Designing a small binder for PilT

A glycine on the exposed face of a helix, offering bare backbone where its neighbors offer side chains, marks this site on the twitching motility protein PilT from Peptostreptococcaceae. All structures and outcomes here are computer predictions, and none has been checked by experiment.

Target: MVKLLIGEAGSGKTKAMIQMANESIELVKGELVYIESSSKHMHQLHRDIRFISTQDFNLDTFSSIYGFICGLVSENYDIEKIFIDGLDKIINPLSADLISFIDGIDKLSDKHEFEIIISASIYDQAVLEKVQKYSHNYEKVSL

Starting binder, 64 residues: MTRFEEILEYLLENGDPKELEAFLAGFLEGFKRYNPEKEDEEISEAALKIIAYIIYAEIKKKEQ

Here is the predicted structure of the unmutated complex.
Amino acid sequence: MVKLLIGEAGSGKTKAMIQMANESIELVKGELVYIESSSKHMHQLHRDIRFISTQDFNLDTFSSIYGFICGLVSENYDIEKIFIDGLDKIINPLSADLISFIDGIDKLSDKHEFEIIISASIYDQAVLEKVQKYSHNYEKVSL
Amino acid sequence: MTRFEEILEYLLENGDPKELEAFLAGFLEGFKRYNPEKEDEEISEAALKIIAYIIYAEIKKKEQ
Repeated sequence: MVKLLIGEAGSGKTKAMIQMANESIELVKGELVYIESSSKHMHQLHRDIRFISTQDFNLDTFSSIYGFICGLVSENYDIEKIFIDGLDKIINPLSADLISFIDGIDKLSDKHEFEIIISASIYDQAVLEKVQKYSHNYEKVSL
Repeated sequence: MTRFEEILEYLLENGDPKELEAFLAGFLEGFKRYNPEKEDEEISEAALKIIAYIIYAEIKKKEQ
């Protein structure tokens, strides 16, 4: 299952993502992965959360993020949740290919029984409207 | 089939080199994380085994 936290820059998405990750450590028996473009927030995460900076692996396209997640879950079958904070900072700009990426991640996560939570700011109004209409797993953050 | 085999075979059907490159990176990140005592040579051996599996799978695909 994939969940989307979409909101404007400064809307509190990262704070919400960090809080969800830290709360999830108390609820799951498996592993949690937290992915972002930098290491600025690493110290706010529970020490048992597996932190990954996309810059360390040059992950900057939909194909690279998808393939990387496939590699993670192929090595570690105990991963239960993956957090991707600031997808718009990882892949800039976010194109309409975002919909196909979300669909592929949703199928992967359903088949292999894990959850992915993605936060993003979407500045292109046409892309935002497509994401909002793709609403099965859409949650809007408005703080 | 194992999860590893299912996912890798799916990526091979996609035929996207960027997905496969990133797959290797994601797998090896986990391997290194859970085997911190391993030296670079041992990590390279793990990567070569994955690459050999990819090559073998592509050869078998062409034989069909």

That glycine is the target's Gly67, in a helical stretch running from Ser63 to Glu75. The binder meets the site with its first two helices. Every mutation is in the binder, and each mutant is compared with the working design, the best so far.

Q: After F31V and Y34R, does the binder attach better than before?

A: Yes, it is predicted to attach better. The binder's Tyr34 hydrogen-bonds to the target's Glu31 and Asn76; Arg34 instead forms a salt bridge with the target's Glu75. Val31 also rests against Glu75, which Phe31 only grazes. Pairing opposite charges plausibly helps, though the mutations are not tested separately. Both enter the working design.

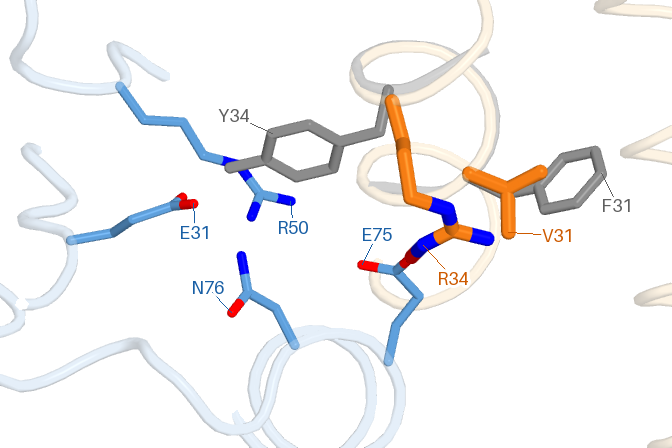
F31V and Y34R near the target's Glu31, Glu75 and Asn76, with old side chains gray, new ones orange and target residues blue. Only one of the repeated predictions is pictured each time, with dashes for its possible hydrogen bonds; some don't hold up in repeat predictions, and the text doesn't count them.

Q: Is the pair E19Y and A22G harmful or helpful?

A: Neither, apparently: predicted binding is about the same. Tyr19 keeps Glu19's contacts with the target's Ser63 and Tyr66. Gly22 gives up Ala22's packing against the target's Ser64, Gly67 and Phe68 but gains a backbone hydrogen bond to Phe68, perhaps an even trade. Neither mutation is kept.

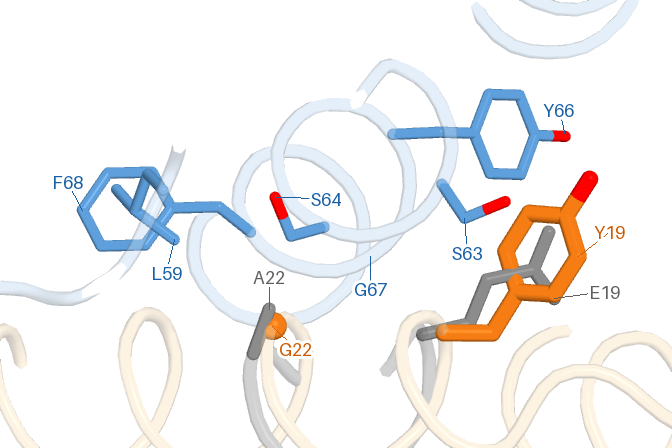
E19Y and A22G beside the target's Ser63, Tyr66, Gly67 and Phe68.

Q: How do D16L and F27H look for binding?

A: Very poor; predicted binding deteriorates sharply. The mutant cannot be placed reliably, so its contacts are unknown. Leucine cannot make Asp16's hydrogen bond to the target's Ser63, and histidine is smaller and more polar than Phe27, which covers the target's Gly71, Ser74 and Glu75. Either could matter, and both are dropped.

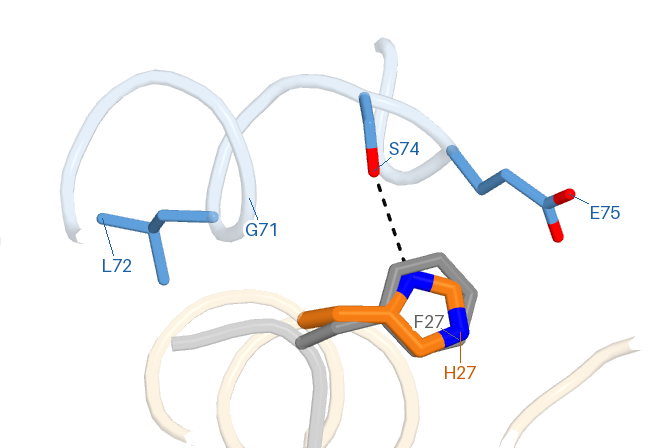
F27H beside the target's Gly71, Ser74 and Glu75.

Q: Do I7L and F23D make the binder attach better?

A: No, it is predicted to attach far less well, with no dependable binding position. In the working design, Ile7 nestles against the target's Cys70, Leu108 and His112, while Phe23 covers Cys70, Gly71 and Ser74. Burying aspartate's charge there is probably costly, though I7L may contribute. The mutant is set aside.

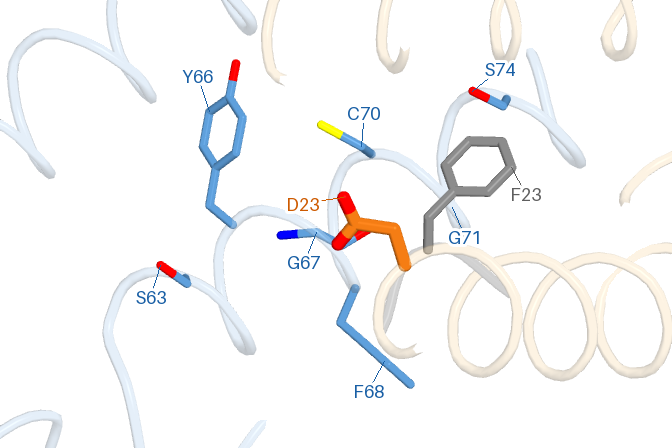
F23D, overlaid on the working design's pose, near the target's Gly67, Cys70, Gly71 and Ser74.

Q: Are E19Y and A22E together harmful or helpful?

A: Very harmful, the prediction suggests, and neither is kept. Glu22 hydrogen-bonds to the target's Thr61 but lacks alanine's contacts with Gly67 and Phe68, and Tyr19 loses the target's Tyr66. Since E19Y is tolerated alongside Gly22, the difference traces to position 22, where a long, charged side chain seems not to fit.

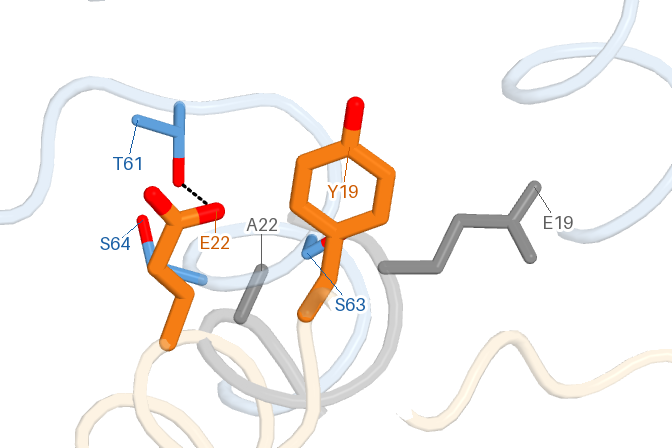
E19Y and A22E near the target's Thr61, Ser63 and Ser64, with the old binder overlaid on the new pose.

Q: What is the outlook with R3K and I7F?

A: Poor; computed binding falls steeply. Lys3 lacks Arg3's hydrogen bonds to the backbone of the target's Val73 and His112. Phe7 reaches more of the target than Ile7, yet the binder's Phe4 and Tyr10 lose their contacts, so the ring may wedge the helix away. The working design stands.

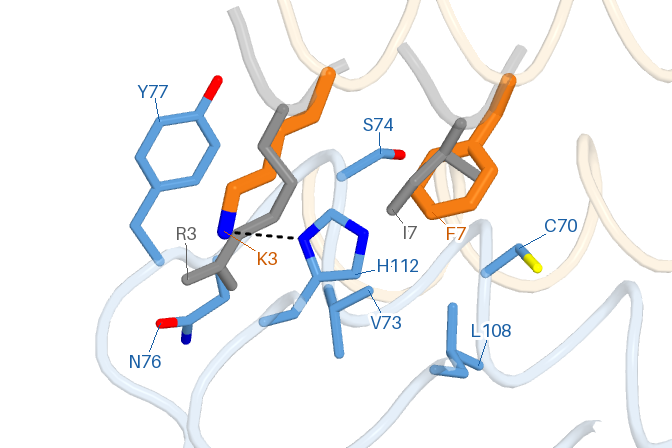
R3K and I7F among the target's Cys70, Val73, Tyr77, Leu108 and His112.

Q: With Y10F, E19R and R33K, is attachment any better?

A: No, it is predicted to be much weaker. The binder's positions 10 and 19 both normally lean on the target's Tyr66; Phe10 only brushes it and Arg19 leaves it. Lys33 also loses Arg33's hydrogen bond to the backbone of the target's Phe51. These losses may add up, and all three mutations are discarded.

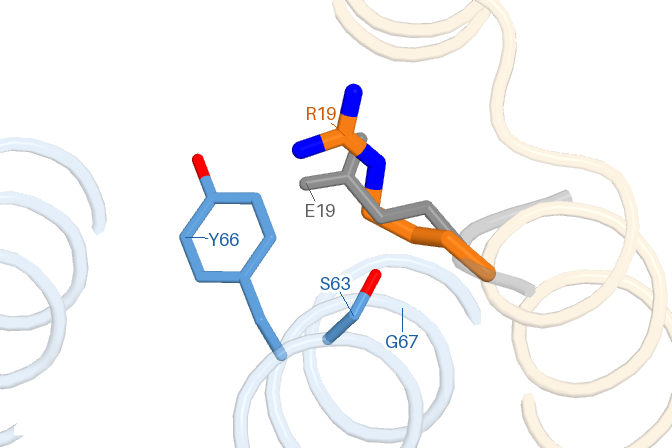
E19R beside the target's Ser63, Tyr66 and Gly67.

Q: Do I7T, K18H and R33D harm or help?

A: They harm predicted binding and are dropped. Asp33 turns a like-charge encounter with the target's Arg50 into a salt bridge, but sits near the target's negative Glu31. Thr7 hydrogen-bonds to the target's Ser74 while losing Leu108 and His112, and His18 loses the target's Ser63. The new polar bonds seem not to repay the lost packing.

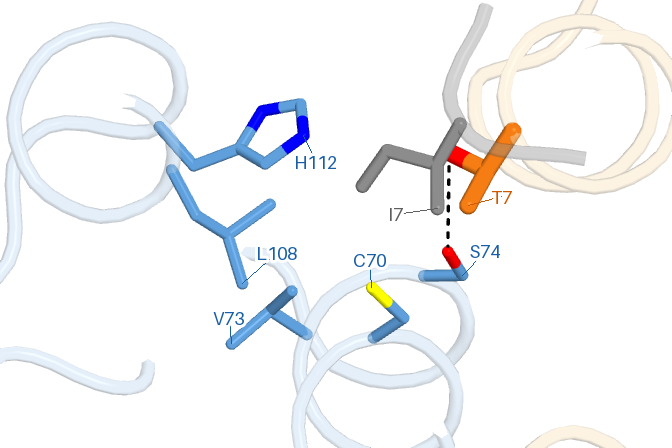
I7T near the target's Cys70, Ser74, Leu108 and His112.

Q: How does binding look with R3L and L11S?

A: Much worse in the model. Leu3 touches only the target's His112, and its side chain cannot make arginine's hydrogen bonds. Small, polar Ser11 no longer reaches the target's Tyr66 and Cys70 as Leu11 does. Both changes probably loosen the binder's first helix, and neither is kept.

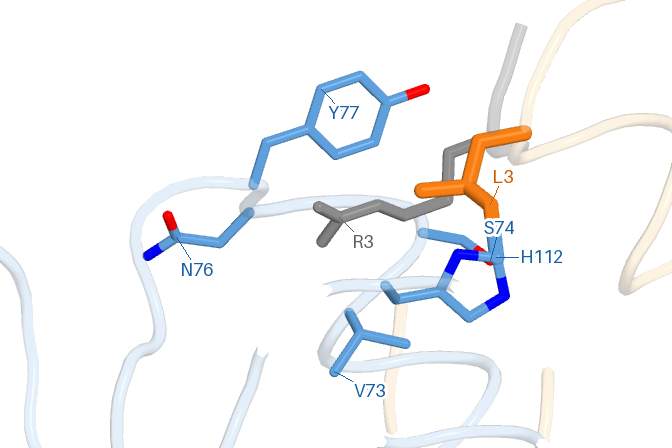
R3L near the target's Val73, Tyr77 and His112.

Q: Does the binder hold on better after E19D and V31L?

A: No, its predicted hold is far weaker. The shorter Asp19 gains a hydrogen bond to the target's Ser63 but falls short of Tyr66. Leu31 touches the target's Glu75 just as Val31 does. Losing Tyr66 may matter, but the contacts hardly explain so large a drop. The working design is unchanged.

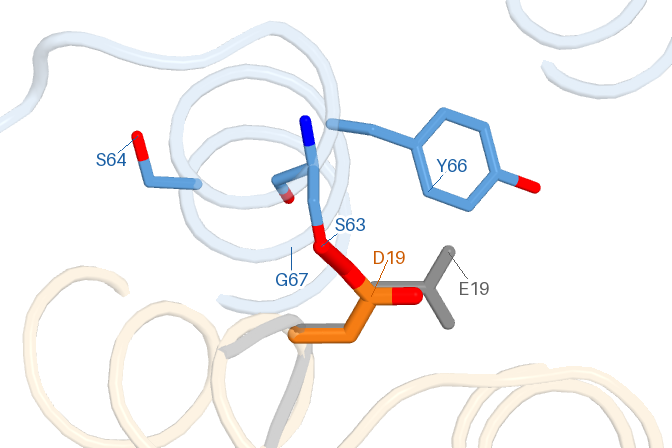
E19D beside the target's Ser63 and Tyr66.

Q: Is combining V31Y and R33Q harmful or helpful?

A: Harmful, according to the prediction. Tyr31 still touches the target's Glu75. Gln33 removes a positive charge beside the target's Arg50 and hydrogen-bonds to Asn76, but the binder's Glu29 loses its salt bridge to Arg50. That loss may outweigh the gains. Neither mutation stays.

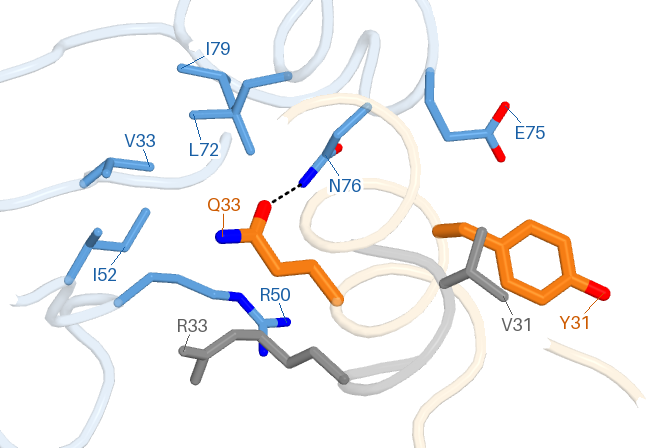
V31Y and R33Q near the target's Arg50, Glu75 and Asn76.

Q: How do T2E, F23L and R33K look?

A: Very poor; modelled binding drops greatly and the binder shifts. Leu23 leaves Phe23's seat over the target's Cys70 and Gly71 for Ser63, losing the backbone hydrogen bond to Gly67. Lys33 moves toward the target's Phe57 and Phe68, while position 2 remains marginal. The missing ring may unseat the helix. All three are dropped.

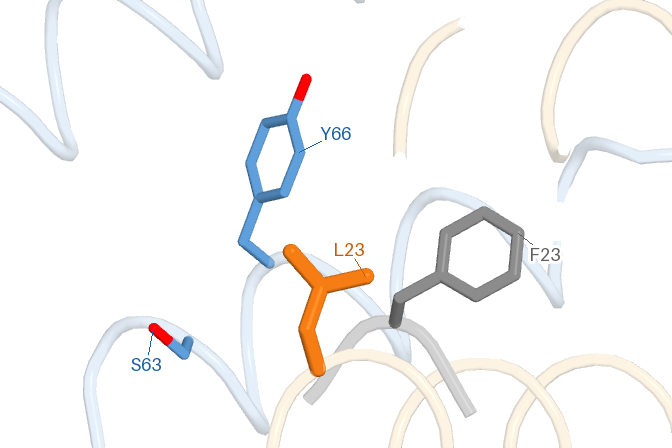
F23L near the target's Ser63 and Tyr66, with the old binder overlaid on the new pose.

Q: Is attachment better after I7L and L11R?

A: No, it is expected to be far worse. Leu7 keeps the target's Cys70 and Leu108 but loses His112. Arg11 makes only glancing contact with the target's Tyr66 and Cys70, a largely nonpolar patch that probably suits leucine better than a charge. The mutant is discarded.

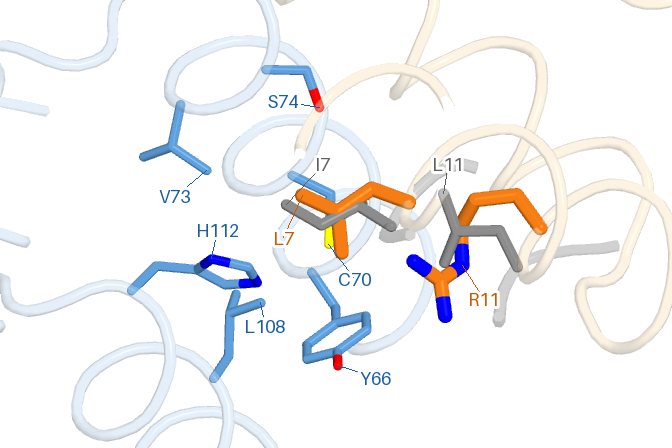
I7L and L11R near the target's Tyr66, Cys70, Leu108 and His112.

Q: Are K18Q and F23L harmful or helpful?

A: Strongly harmful, the model indicates. Gln18 loses Lys18's contact with the target's Ser63. The binder again shifts, and Leu23 merely skims the target around Ser63 to Gly67. Two displaced mutants sharing F23L suggest that this position needs a flat ring, though neither isolates it. Both mutations are dropped.

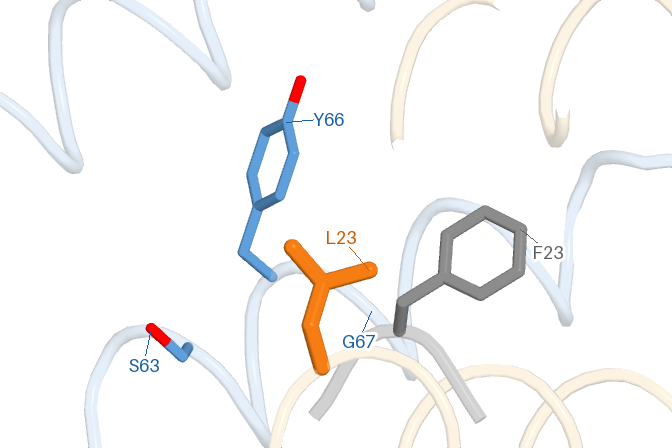
F23L near the target's Ser63, Tyr66 and Gly67, with the old binder overlaid on the new pose.

Q: What is the outlook with R3H, I7G and F23K?

A: Very poor; predicted binding collapses and no trustworthy arrangement emerges. His3 lacks arginine's reach, Gly7 has no side chain to offer the target's Leu108, and Lys23 brings charge to the patch around the target's Cys70. Any of these could be responsible, and none is kept.

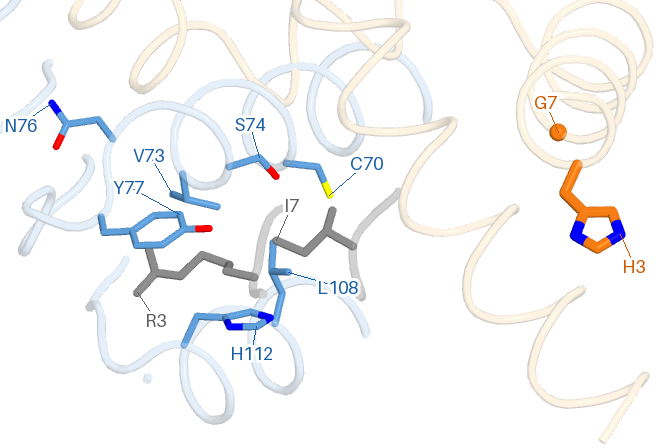
R3H and I7G, overlaid on the working design's pose, near the target's Val73, Leu108 and His112.

Q: After K18E, F27Y and L48K, does the binder attach better?

A: Yes, it is predicted to attach better. Where Lys18 touches only the target's Ser63, Glu18 also meets Ser64 and hydrogen-bonds to Thr61, despite the negative Asp60 nearby. Tyr27 preserves Phe27's contacts with the target's Gly71, Ser74 and Glu75. Position 48 makes no lasting contact as either residue. Glu18 is a plausible source of the gain, but it is not isolated. All three enter the working design.

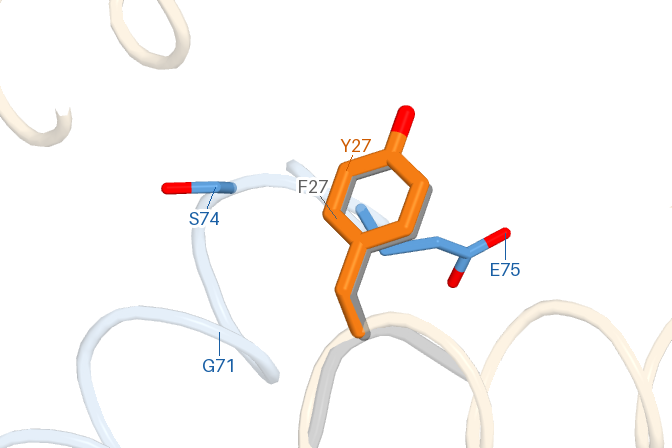
F27Y beside the target's Gly71, Ser74 and Glu75.

This last mutant is the best design overall. It carries K18E, F27Y, F31V, Y34R and L48K, has a confidently modelled interface, and is predicted to bind far better than the starting design.

Final binder: MTRFEEILEYLLENGDPEELEAFLAGYLEGVKRRNPEKEDEEISEAAKKIIAYIIYAEIKKKEQ

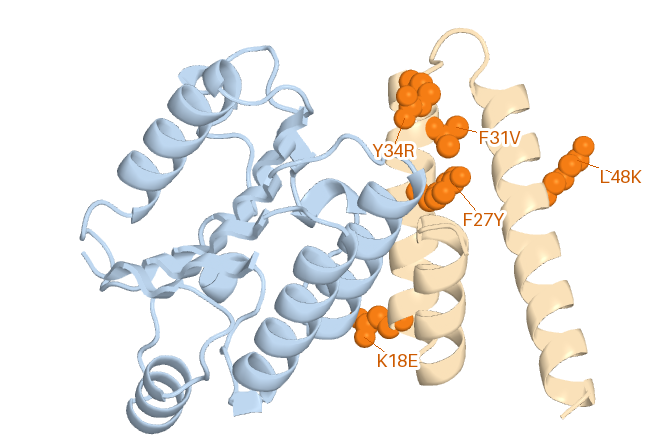
The final complex, with the target pale blue, the binder pale orange and side chains that differ from the start as orange spheres.

What does this target want? Because the mutations come in groups, preferences at single positions are inferences. At the center, the predictions favor close, uncharged packing on the target's Tyr66 to Gly71: a small residue at binder position 22, phenylalanine at 23, and phenylalanine or tyrosine at 27. They favor isoleucine at 7 and leucine at 11 around the target's Cys70, with Tyr10 and a residue at 19 that stays against the target's Tyr66.

At the edges, they favor polar side chains with reach: the binder's Arg3 for the backbone of the target's Val73 and His112, Asp16 and Glu18 for the target's Ser63 and Thr61, Glu29 for the target's Arg50, and Arg34, alongside Val31, for the target's Glu75. No mutant replacing the binder's Arg33 improves, despite its like-charged neighbor. The predictions argue against putting charge at positions 11, 22 or 23, reshaping Ile7, shortening Arg3, or giving up central packing to gain a hydrogen bond at the rim.